The starting design is a 64-residue minibinder whose two helices lie against a PB1 domain-containing protein from Paniceae grasses. All structures here are computed, and every effect on binding is a prediction drawn from the modelled interface rather than a measurement.

Target: MDPNSTFLVKVKLFGNPTRKELKPVEFDKVIDCDLINFMDFIQSIVDQYPPGYLEVAHIQYYDEELKTFPEVECDKDLMSMFAKHGQTKVVLMFIQYCHHLNHMSVSVSGTIMFKTSLEA

Starting binder: ESPLDRLERTLMSYIVLFKDKIAELEAEQAREPSVYTAYRLKMTHRFLKSSQQGLKAVRAAKAQ

This is the structural model for those sequences.
């Protein structure tokens, strides 16, 4: 394991906020950034902590310099996250599951069709 | 109850839920500031806004 490309990713995972019974989960992942891609990373988490019906994941990390929570949506974002933490090798990551209604931009016709499909 | 009526009712309940959660989290942040609470506030505000935008769209659809 190459210490120059190995990161400790501290994950806090939040269930859908409209479901009061879901407690946040904390776990760590030791990642070699040269060997990982975004889809495999997310799949490993989803396999262990699956989202509920019609839920999607927001994946973000804490940027201490900017005091922001940038999104991670692809390999480029994941590599940017690791690059930003090259000094510390420690990343604070937040994953939030939410229902499609709270994720997507709503159009009148799209919303009506989406709701009917979900509620059936 | 029609599908639009059900969606409207659901979005209204989410708005109440998220407003209550924001108040709770703001009190928590005032007592004990943390990155964790800051993140939750950011995401809850986003979910509130999404629910409000959805409600507006549903009400516009019902008016046609």
């Amino acid at each position: 394991m190459d210490p120059n490309s190995t990161f400790l990713v501290k994950v806090k995972l939040f269930g859908n906020p409209t479901r009061k019974e879901l407690k946040p989960v904390e776990f760590d992942k030791v990642i070699d950034c040269d060997l990982i891609n975004f889809m495999d990373f997310i799949q490993s988490i989803v396999d262990q902590y699956p989202p509920g019906y019609l839920e999607v994941a927001h994946i973000q990390y804490y940027d201490e310099e900017l005091k922001t929570f940038p999104e991670v949506e692809c390999d480029k974002d994941l590599m940017s996250m690791f690059a930003k933490h090259g000094q510390t090798k420690v990343v604070l990551m937040f994953i939030q599951y939410c229902h499609h209604l709270n994720h997507m931009s709503v159009s009148v016709s799209g919303t009506i069709m989406f709701k009917t499909s979900l509620e059936a | 109850e029609s599908p639009l009526d059900r969606l409207e009712r659901t979005l209204m309940s989410y708005i109440v839920l998220f407003k209550d959660k924001i108040a709770e989290l703001e009190a928590e942040q005032a007592r004990e500031p943390s990155v964790y609470t800051a993140y939750r506030l950011k995401m809850t505000h986003r979910f509130l806004k999404s629910s409000q935008q959805g409600l507006k769209a549903v009400r516009a659809a019902k008016a046609q």

Helix 2 of the binder makes most of the contacts. Its V35, Y36, Y39 and M43 lie across the target's strands, around F14, Q60, F94 and Q96, while its F47 and S51 reach the target's N102 in a short helix. Helix 1 covers the target's P17, T18 and L101. Each step substitutes binder residues in the parent sequence, meaning the best design so far.

## Step 1: K21H

The binder's K21, in helix 1, has no steady contact with the target. With K21H, the prediction is essentially unchanged binding. The histidine only grazes the target's P17, probably too lightly to matter, and the parent sequence stays.

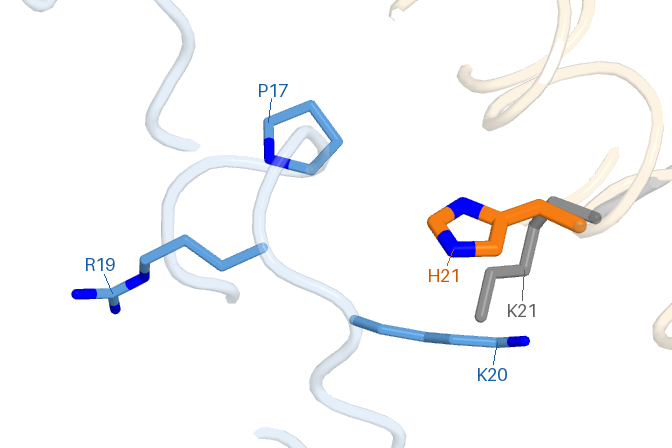
K21H near target P17, R19 and K20, with the old side chain gray, the new one orange and target residues blue. The close-ups each come from a single predicted structure, whose polar contacts are dashed; the text goes by what most predictions agree on, which may be fewer bonds.

## Step 2: Y36E

The binder's Y36, in helix 2, rests against the target's K12 and F14. In the model, Y36E seems to help binding. The glutamate forms a salt bridge with K12 and lies against target F14 and F94. That charge pairing plausibly outweighs both the nearby negative charge of target E26 and a lost contact between binder M43 and target Q96. Y36E is carried forward.

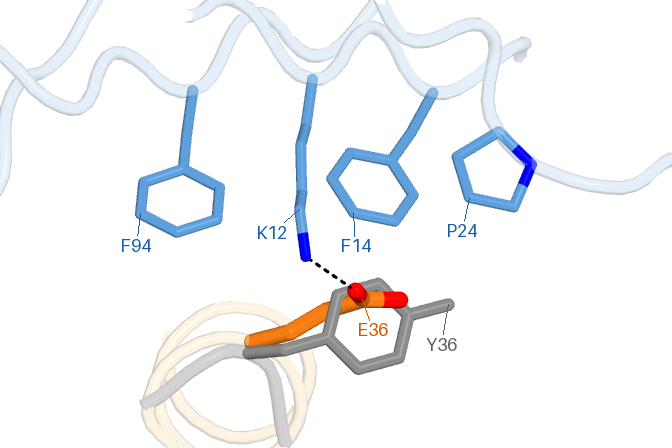
Y36E with target K12, F14, P24 and F94.

## Step 3: L11Y+F18W

In helix 1, L11 makes no steady contact, while F18 sits against the target's P17, T18 and N102. Were the binder to take on L11Y+F18W, the predicted result would be better binding.

Y11 reaches target L101, and W18 covers target P17 and T18. Binder M43 regains target Q96, while binder F47 loses touch with target H58. Larger rings may bury more of this edge of the site, though the gain cannot be assigned to either one. Both join the parent sequence.

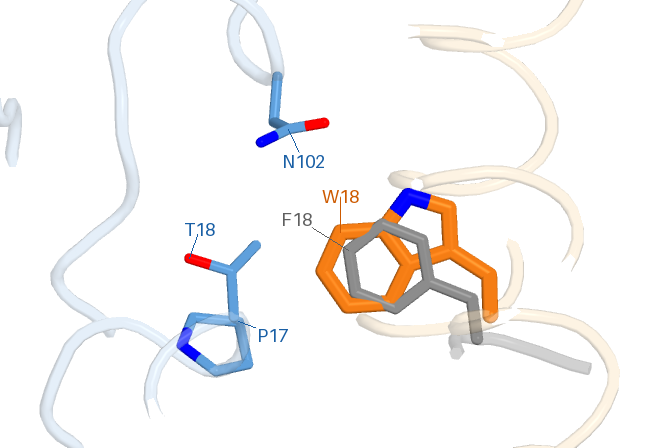
F18W with target P17, T18 and N102.

## Step 4: S50A

The binder's S50, in helix 2, hydrogen-bonds to the backbone of target N102. If S50A is applied, binding is expected to stay about level. Alanine still touches N102 but has no hydroxyl, which suggests that this hydrogen bond is worth little. The parent sequence keeps its serine.

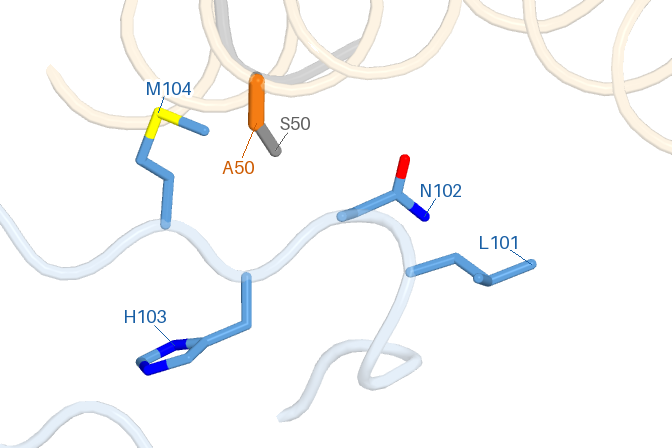
S50A with target L101, N102, H103 and M104.

## Step 5: L17Y+R46L

The binder's L17 leans on target T18 from helix 1, and its R46 forms a salt bridge with target E71 from helix 2. The predicted affinity of L17Y+R46L is lower than that of the parent sequence.

Y17 touches target P17 and T18 and hydrogen-bonds to the P17 backbone, and binder K21 pairs with target E21. But L46 merely brushes target H58, and binder Y11 leaves target L101. Losing the E71 salt bridge is a plausible cause, though the tyrosine could share the blame. Neither is kept.

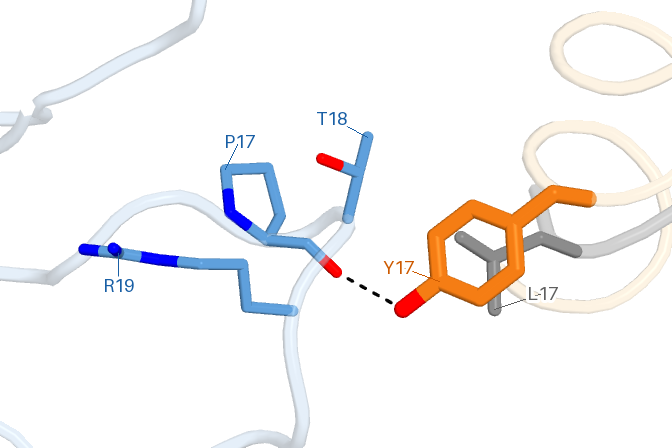
L17Y with target P17, T18 and R19.

## Step 6: K49A

The binder's K49, in helix 2, has no lasting partner on the target. For K49A, the computed verdict is no real change in binding. The alanine just skims target M104, so this position appears peripheral. The parent sequence stands.

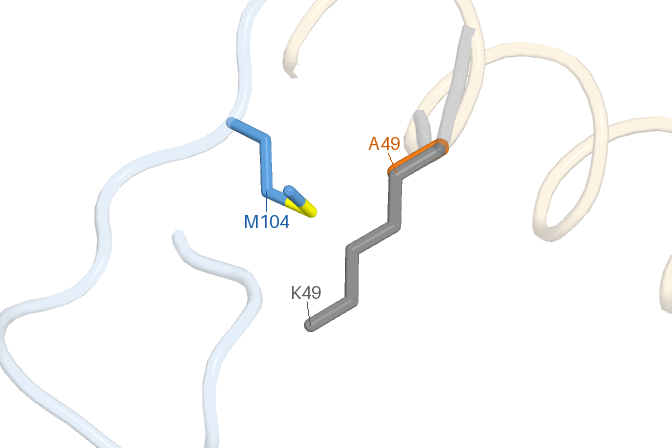
K49A beside target M104.

## Step 7: Y39F+R40E

The binder's Y39 nestles among target F14, Q60, F69 and F94 and hydrogen-bonds to Q60. Its neighbor R40 lies against the same F14. Y39F+R40E seems to matter little for predicted binding.

F39 keeps the ring contacts and adds target Q96, E40 stays on F14, and binder K42 now hydrogen-bonds to Q60. Unless the two effects cancel, neither the tyrosine hydroxyl nor the positive charge at 40 looks essential. The pair is not adopted.

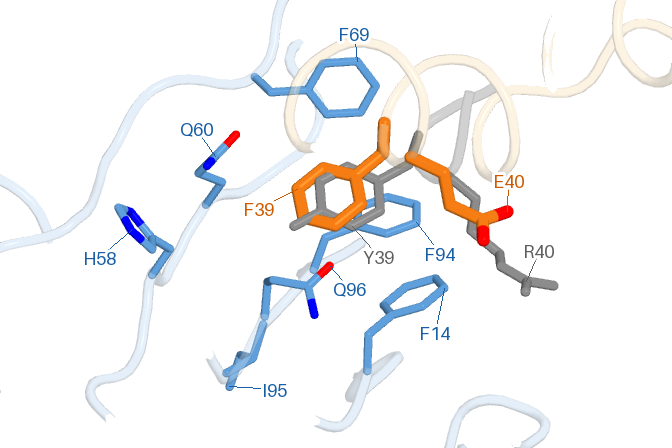
Y39F+R40E with target F14, H58, Q60, F69, F94, I95 and Q96.

## Step 8: R40Q

Here only the binder's R40, resting on target F14, changes. Were it replaced as R40Q, the expected result would be much the same binding. Glutamine holds the F14 contact, while binder K21 and K49 settle against target P17 and M104, respectively. The contact at 40 probably depends on the side chain's methylene groups more than its charge. R40 stays.

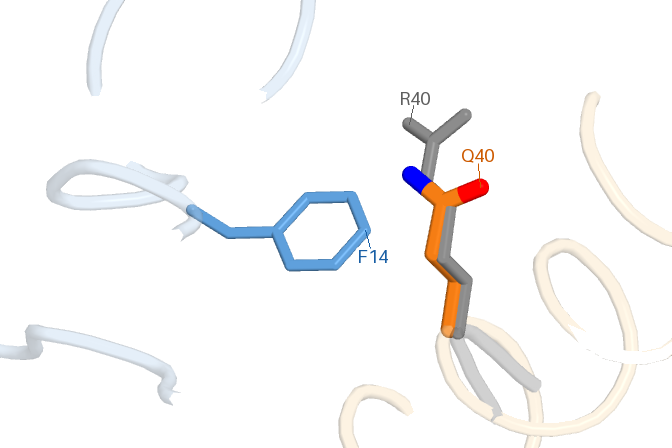
R40Q beside target F14.

## Step 9: K21H+K42H

The binder's K21 now grazes target P17, and its K42, in helix 2, lies on target F69. If K21H+K42H is applied, binding is predicted to go up.

The histidines touch the same partners as the lysines did, and binder A38 eases off F69, so the contacts do not explain the gain. K21H alone did little in an earlier parent sequence, which hints at H42, perhaps as a ring against a ring, but K42H is not tested alone. Both are carried forward.

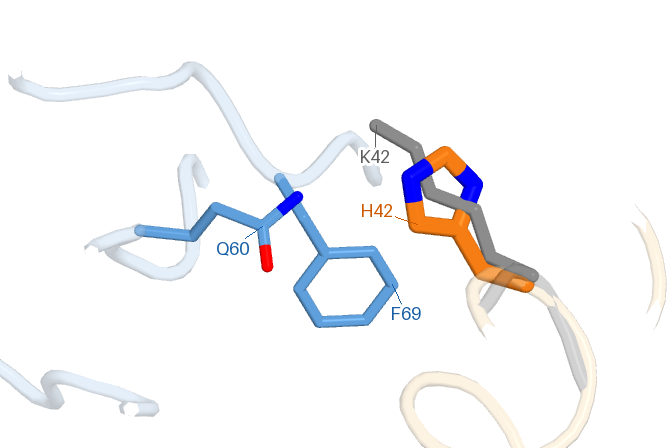
K42H with target Q60 and F69.

## Step 10: T10L+R40W

The binder's T10, in helix 1, lightly touches target L101, and its R40 is still on target F14. The modelled affinity of T10L+R40W is far below that of the parent sequence.

L10 remains a glancing contact, whereas W40 spreads over target F14, P17, L22 and Q96. Binder A38 meets target F69, and binder L7 loses target L101. Since position 40 accepts slimmer side chains, the indole may be wedging the binder out of place, although L10 cannot be cleared. Both are dropped.

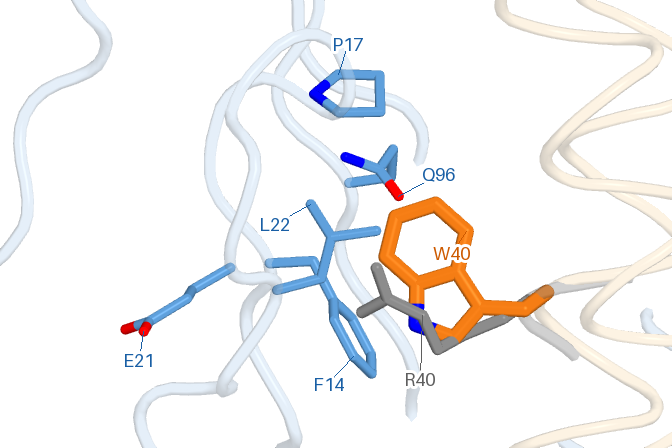
R40W with target F14, P17, E21, L22 and Q96.

## Step 11: W18E+A38M

The binder's W18 covers target P17, T18 and N102, while its A38, in helix 2, only skirts target F69. For W18E+A38M, the prediction is weaker binding.

E18 finds no steady partner, and binder S51 loses its hydrogen bond to target N102. M38 settles onto F69 and binder V35 reaches target L92, but the pair still comes out behind. Uncovering the target's proline loop is the likeliest cost, though it is not isolated. The parent sequence is unchanged.

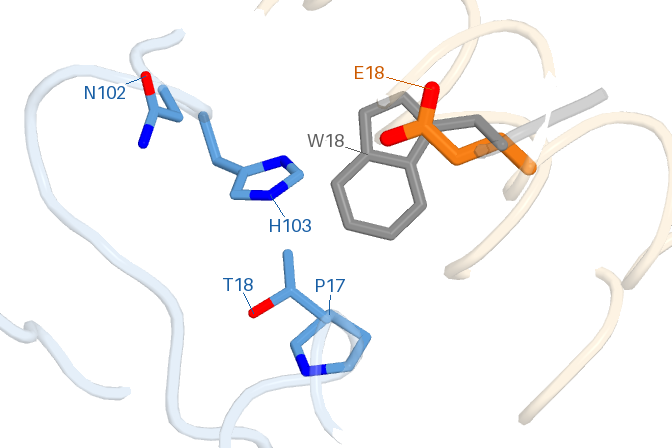
W18E with target P17, T18, N102 and H103.

## Step 12: E36K+F47H

The binder's E36 pairs with target K12 and touches F14, and its F47, in helix 2, fits among target P17, Q96, C98 and N102. In the model, E36K+F47H seems to hurt binding badly.

K36 still touches K12 and F14, but puts a positive charge beside another. H47 retains only C98. Binder S51 gives up its hydrogen bond to N102, while S50 gains one to that residue's backbone. Both the charge reversal and the smaller, more polar ring could contribute, and neither is kept.

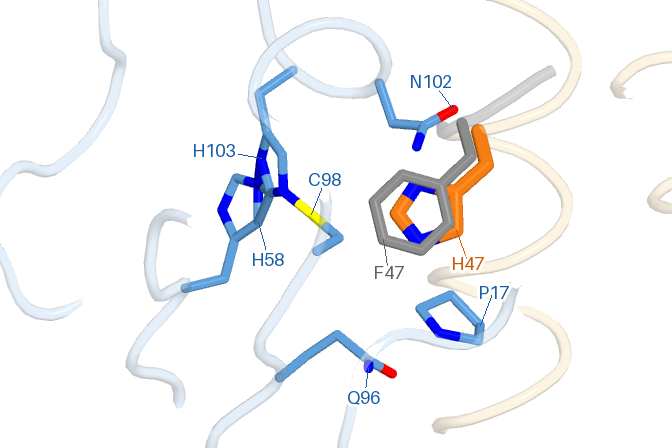
F47H with target P17, H58, Q96, C98, N102 and H103.

## Step 13: T10W+V35F

The binder's T10 sits at the fringe of target L101, and its V35 tucks against target Y62, F69 and F94. Were the binder to take on T10W+V35F, the predicted result would be a large loss of binding.

W10 reaches target H99 and L101, and F35 keeps the valine's partners, so the contacts alone do not account for this. A phenyl ring may overfill a spot that suits valine. However, both variants that enlarge position 10 fare very poorly, so that position is also suspect. Both substitutions are discarded.

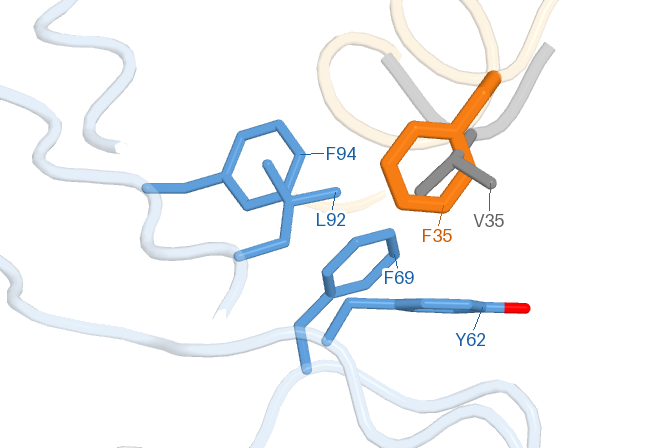
V35F with target Y62, F69, L92 and F94.

## Step 14: F47L+Q53M

The binder's F47 spans target P17, Q96, C98 and N102, whereas Q53, farther along helix 2, has no steady contact. If F47L+Q53M is applied, binding is expected to go down.

L47 holds P17 and N102 but loses Q96 and C98, and M53 scarcely reaches target M104. Binder A38 gains target F69, and binder S50 bonds to the N102 backbone. Like histidine, leucine seems to fill less of this hollow than phenylalanine, though neither is tested alone. The parent sequence stays.

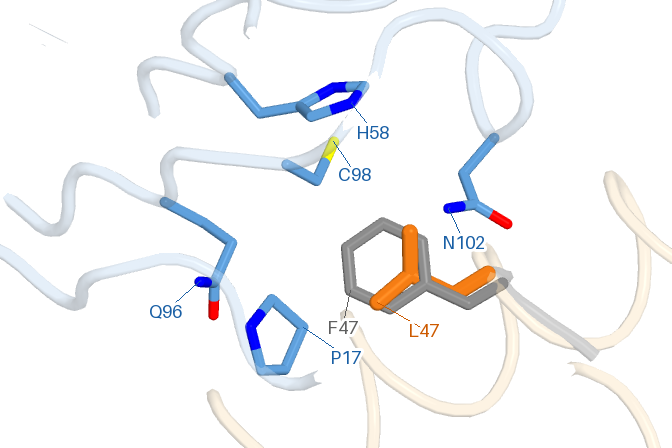
F47L with target P17, H58, Q96, C98 and N102.

## Step 15: Y39L

The binder's Y39 contacts target F14, Q60, F69 and F94, with its hydroxyl bonded to Q60. The computed affinity of Y39L is much lower than that of the parent sequence.

Leucine keeps only F69 and F94. Binder H21 moves onto target P17 and binder E36 away from target E26, without making up the loss. Because phenylalanine was tolerated in step 7, the aromatic ring and its reach to F14 and Q60 probably matter more than the hydroxyl. Y39 is retained.

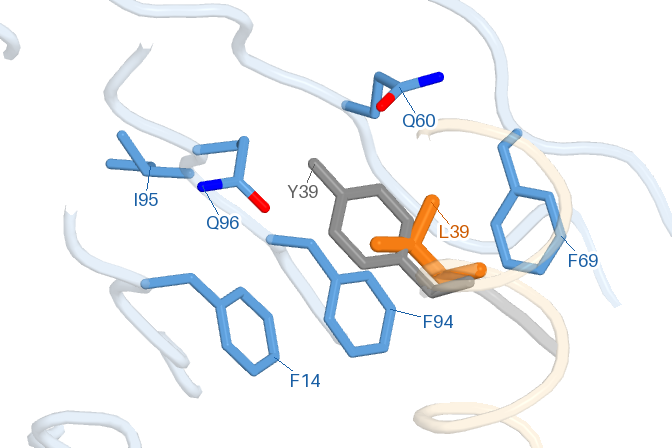
Y39L with target F14, Q60, F69, F94, I95 and Q96.

## Step 16: S50M

In the current parent sequence, S50 only brushes the target from L101 to M104. For S50M, the prediction is roughly unchanged binding. Methionine lies along target N102, M104 and S105 to no evident benefit. Taken with S50A, this suggests a permissive rim position. Serine remains.

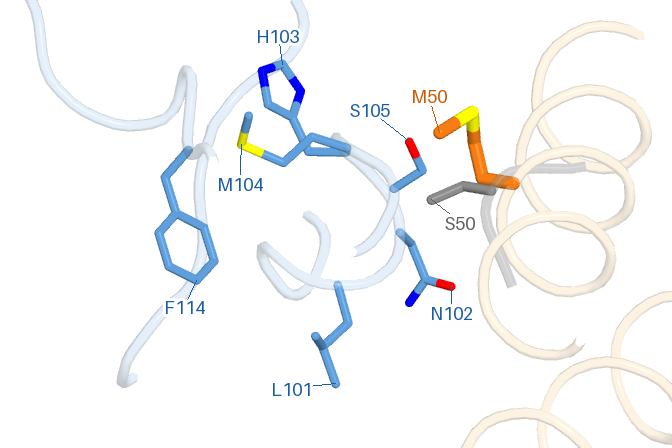
S50M with target L101, N102, H103, M104, S105 and F114.

## Step 17: L7F+Y39R

The binder's L7, in helix 1, rests on target L101, and its Y39 occupies the patch formed by target F14, Q60, F69 and F94. L7F+Y39R seems to damage predicted binding severely.

The variant cannot be placed on the target with confidence, so its contacts are unknown. Given Y39L, replacing the ring with a flexible, charged arginine is the likely cause, although F7 may contribute. Neither is kept.

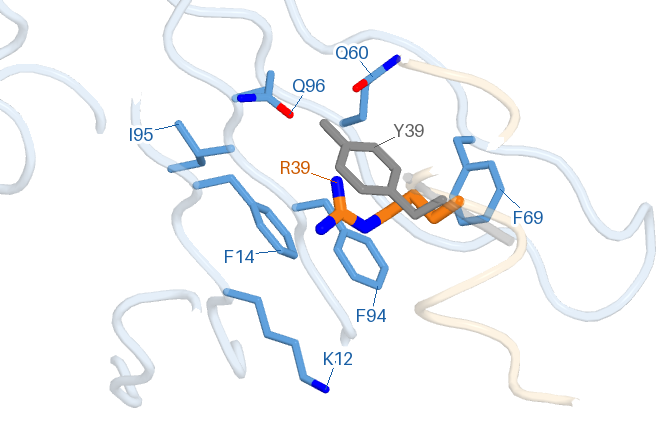
Y39R, with the variant laid onto the earlier design's pose, among target K12, F14, Q60, F69, F94, I95 and Q96.

## What the target wants

The best design comes from step 9 and carries L11Y+F18W+K21H+Y36E+K42H. It is predicted to bind far better than the start, with a confidently modelled interface.

Final binder: ESPLDRLERTYMSYIVLWKDHIAELEAEQAREPSVETAYRLHMTHRFLKSSQQGLKAVRAAKAQ

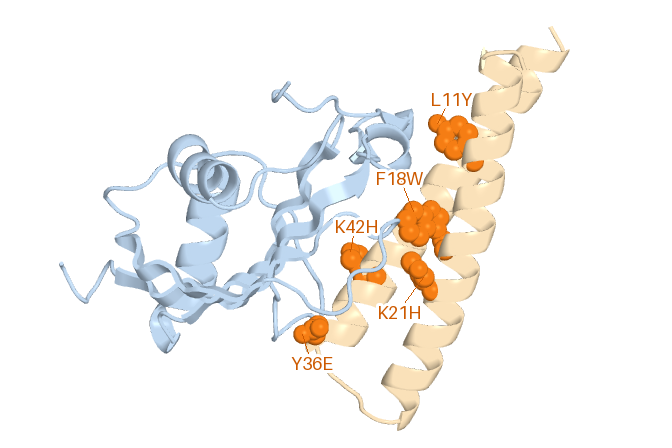
The final complex, with the target pale blue, the binder pale orange and side chains that differ from the start as orange spheres.

The predictions most clearly favor an aromatic ring at binder position 39, among target F14, Q60, F69 and F94, and glutamate at 36, facing target K12. Evidence from paired substitutions also favors phenylalanine at 47, spanning target P17, Q96, C98 and N102, a large aromatic at 18 over target P17 and T18, a compact valine at 35, and arginine at 46 opposite target E71. Histidine at 42 appears to suit target F69. Y11 and H21 arrive in improving pairs, but neither makes a firm contact in the final model.

Binder positions 21, 49 and 50 tolerate the changes tried, and 40 accepts slim polar side chains. The predictions argue against losing the ring at 39 and, less certainly, against shrinking 47, putting an acid at 18 or a positive charge at 36, and adding bulk at 10, 35 or 40. Touching more of this target does not by itself improve predicted binding.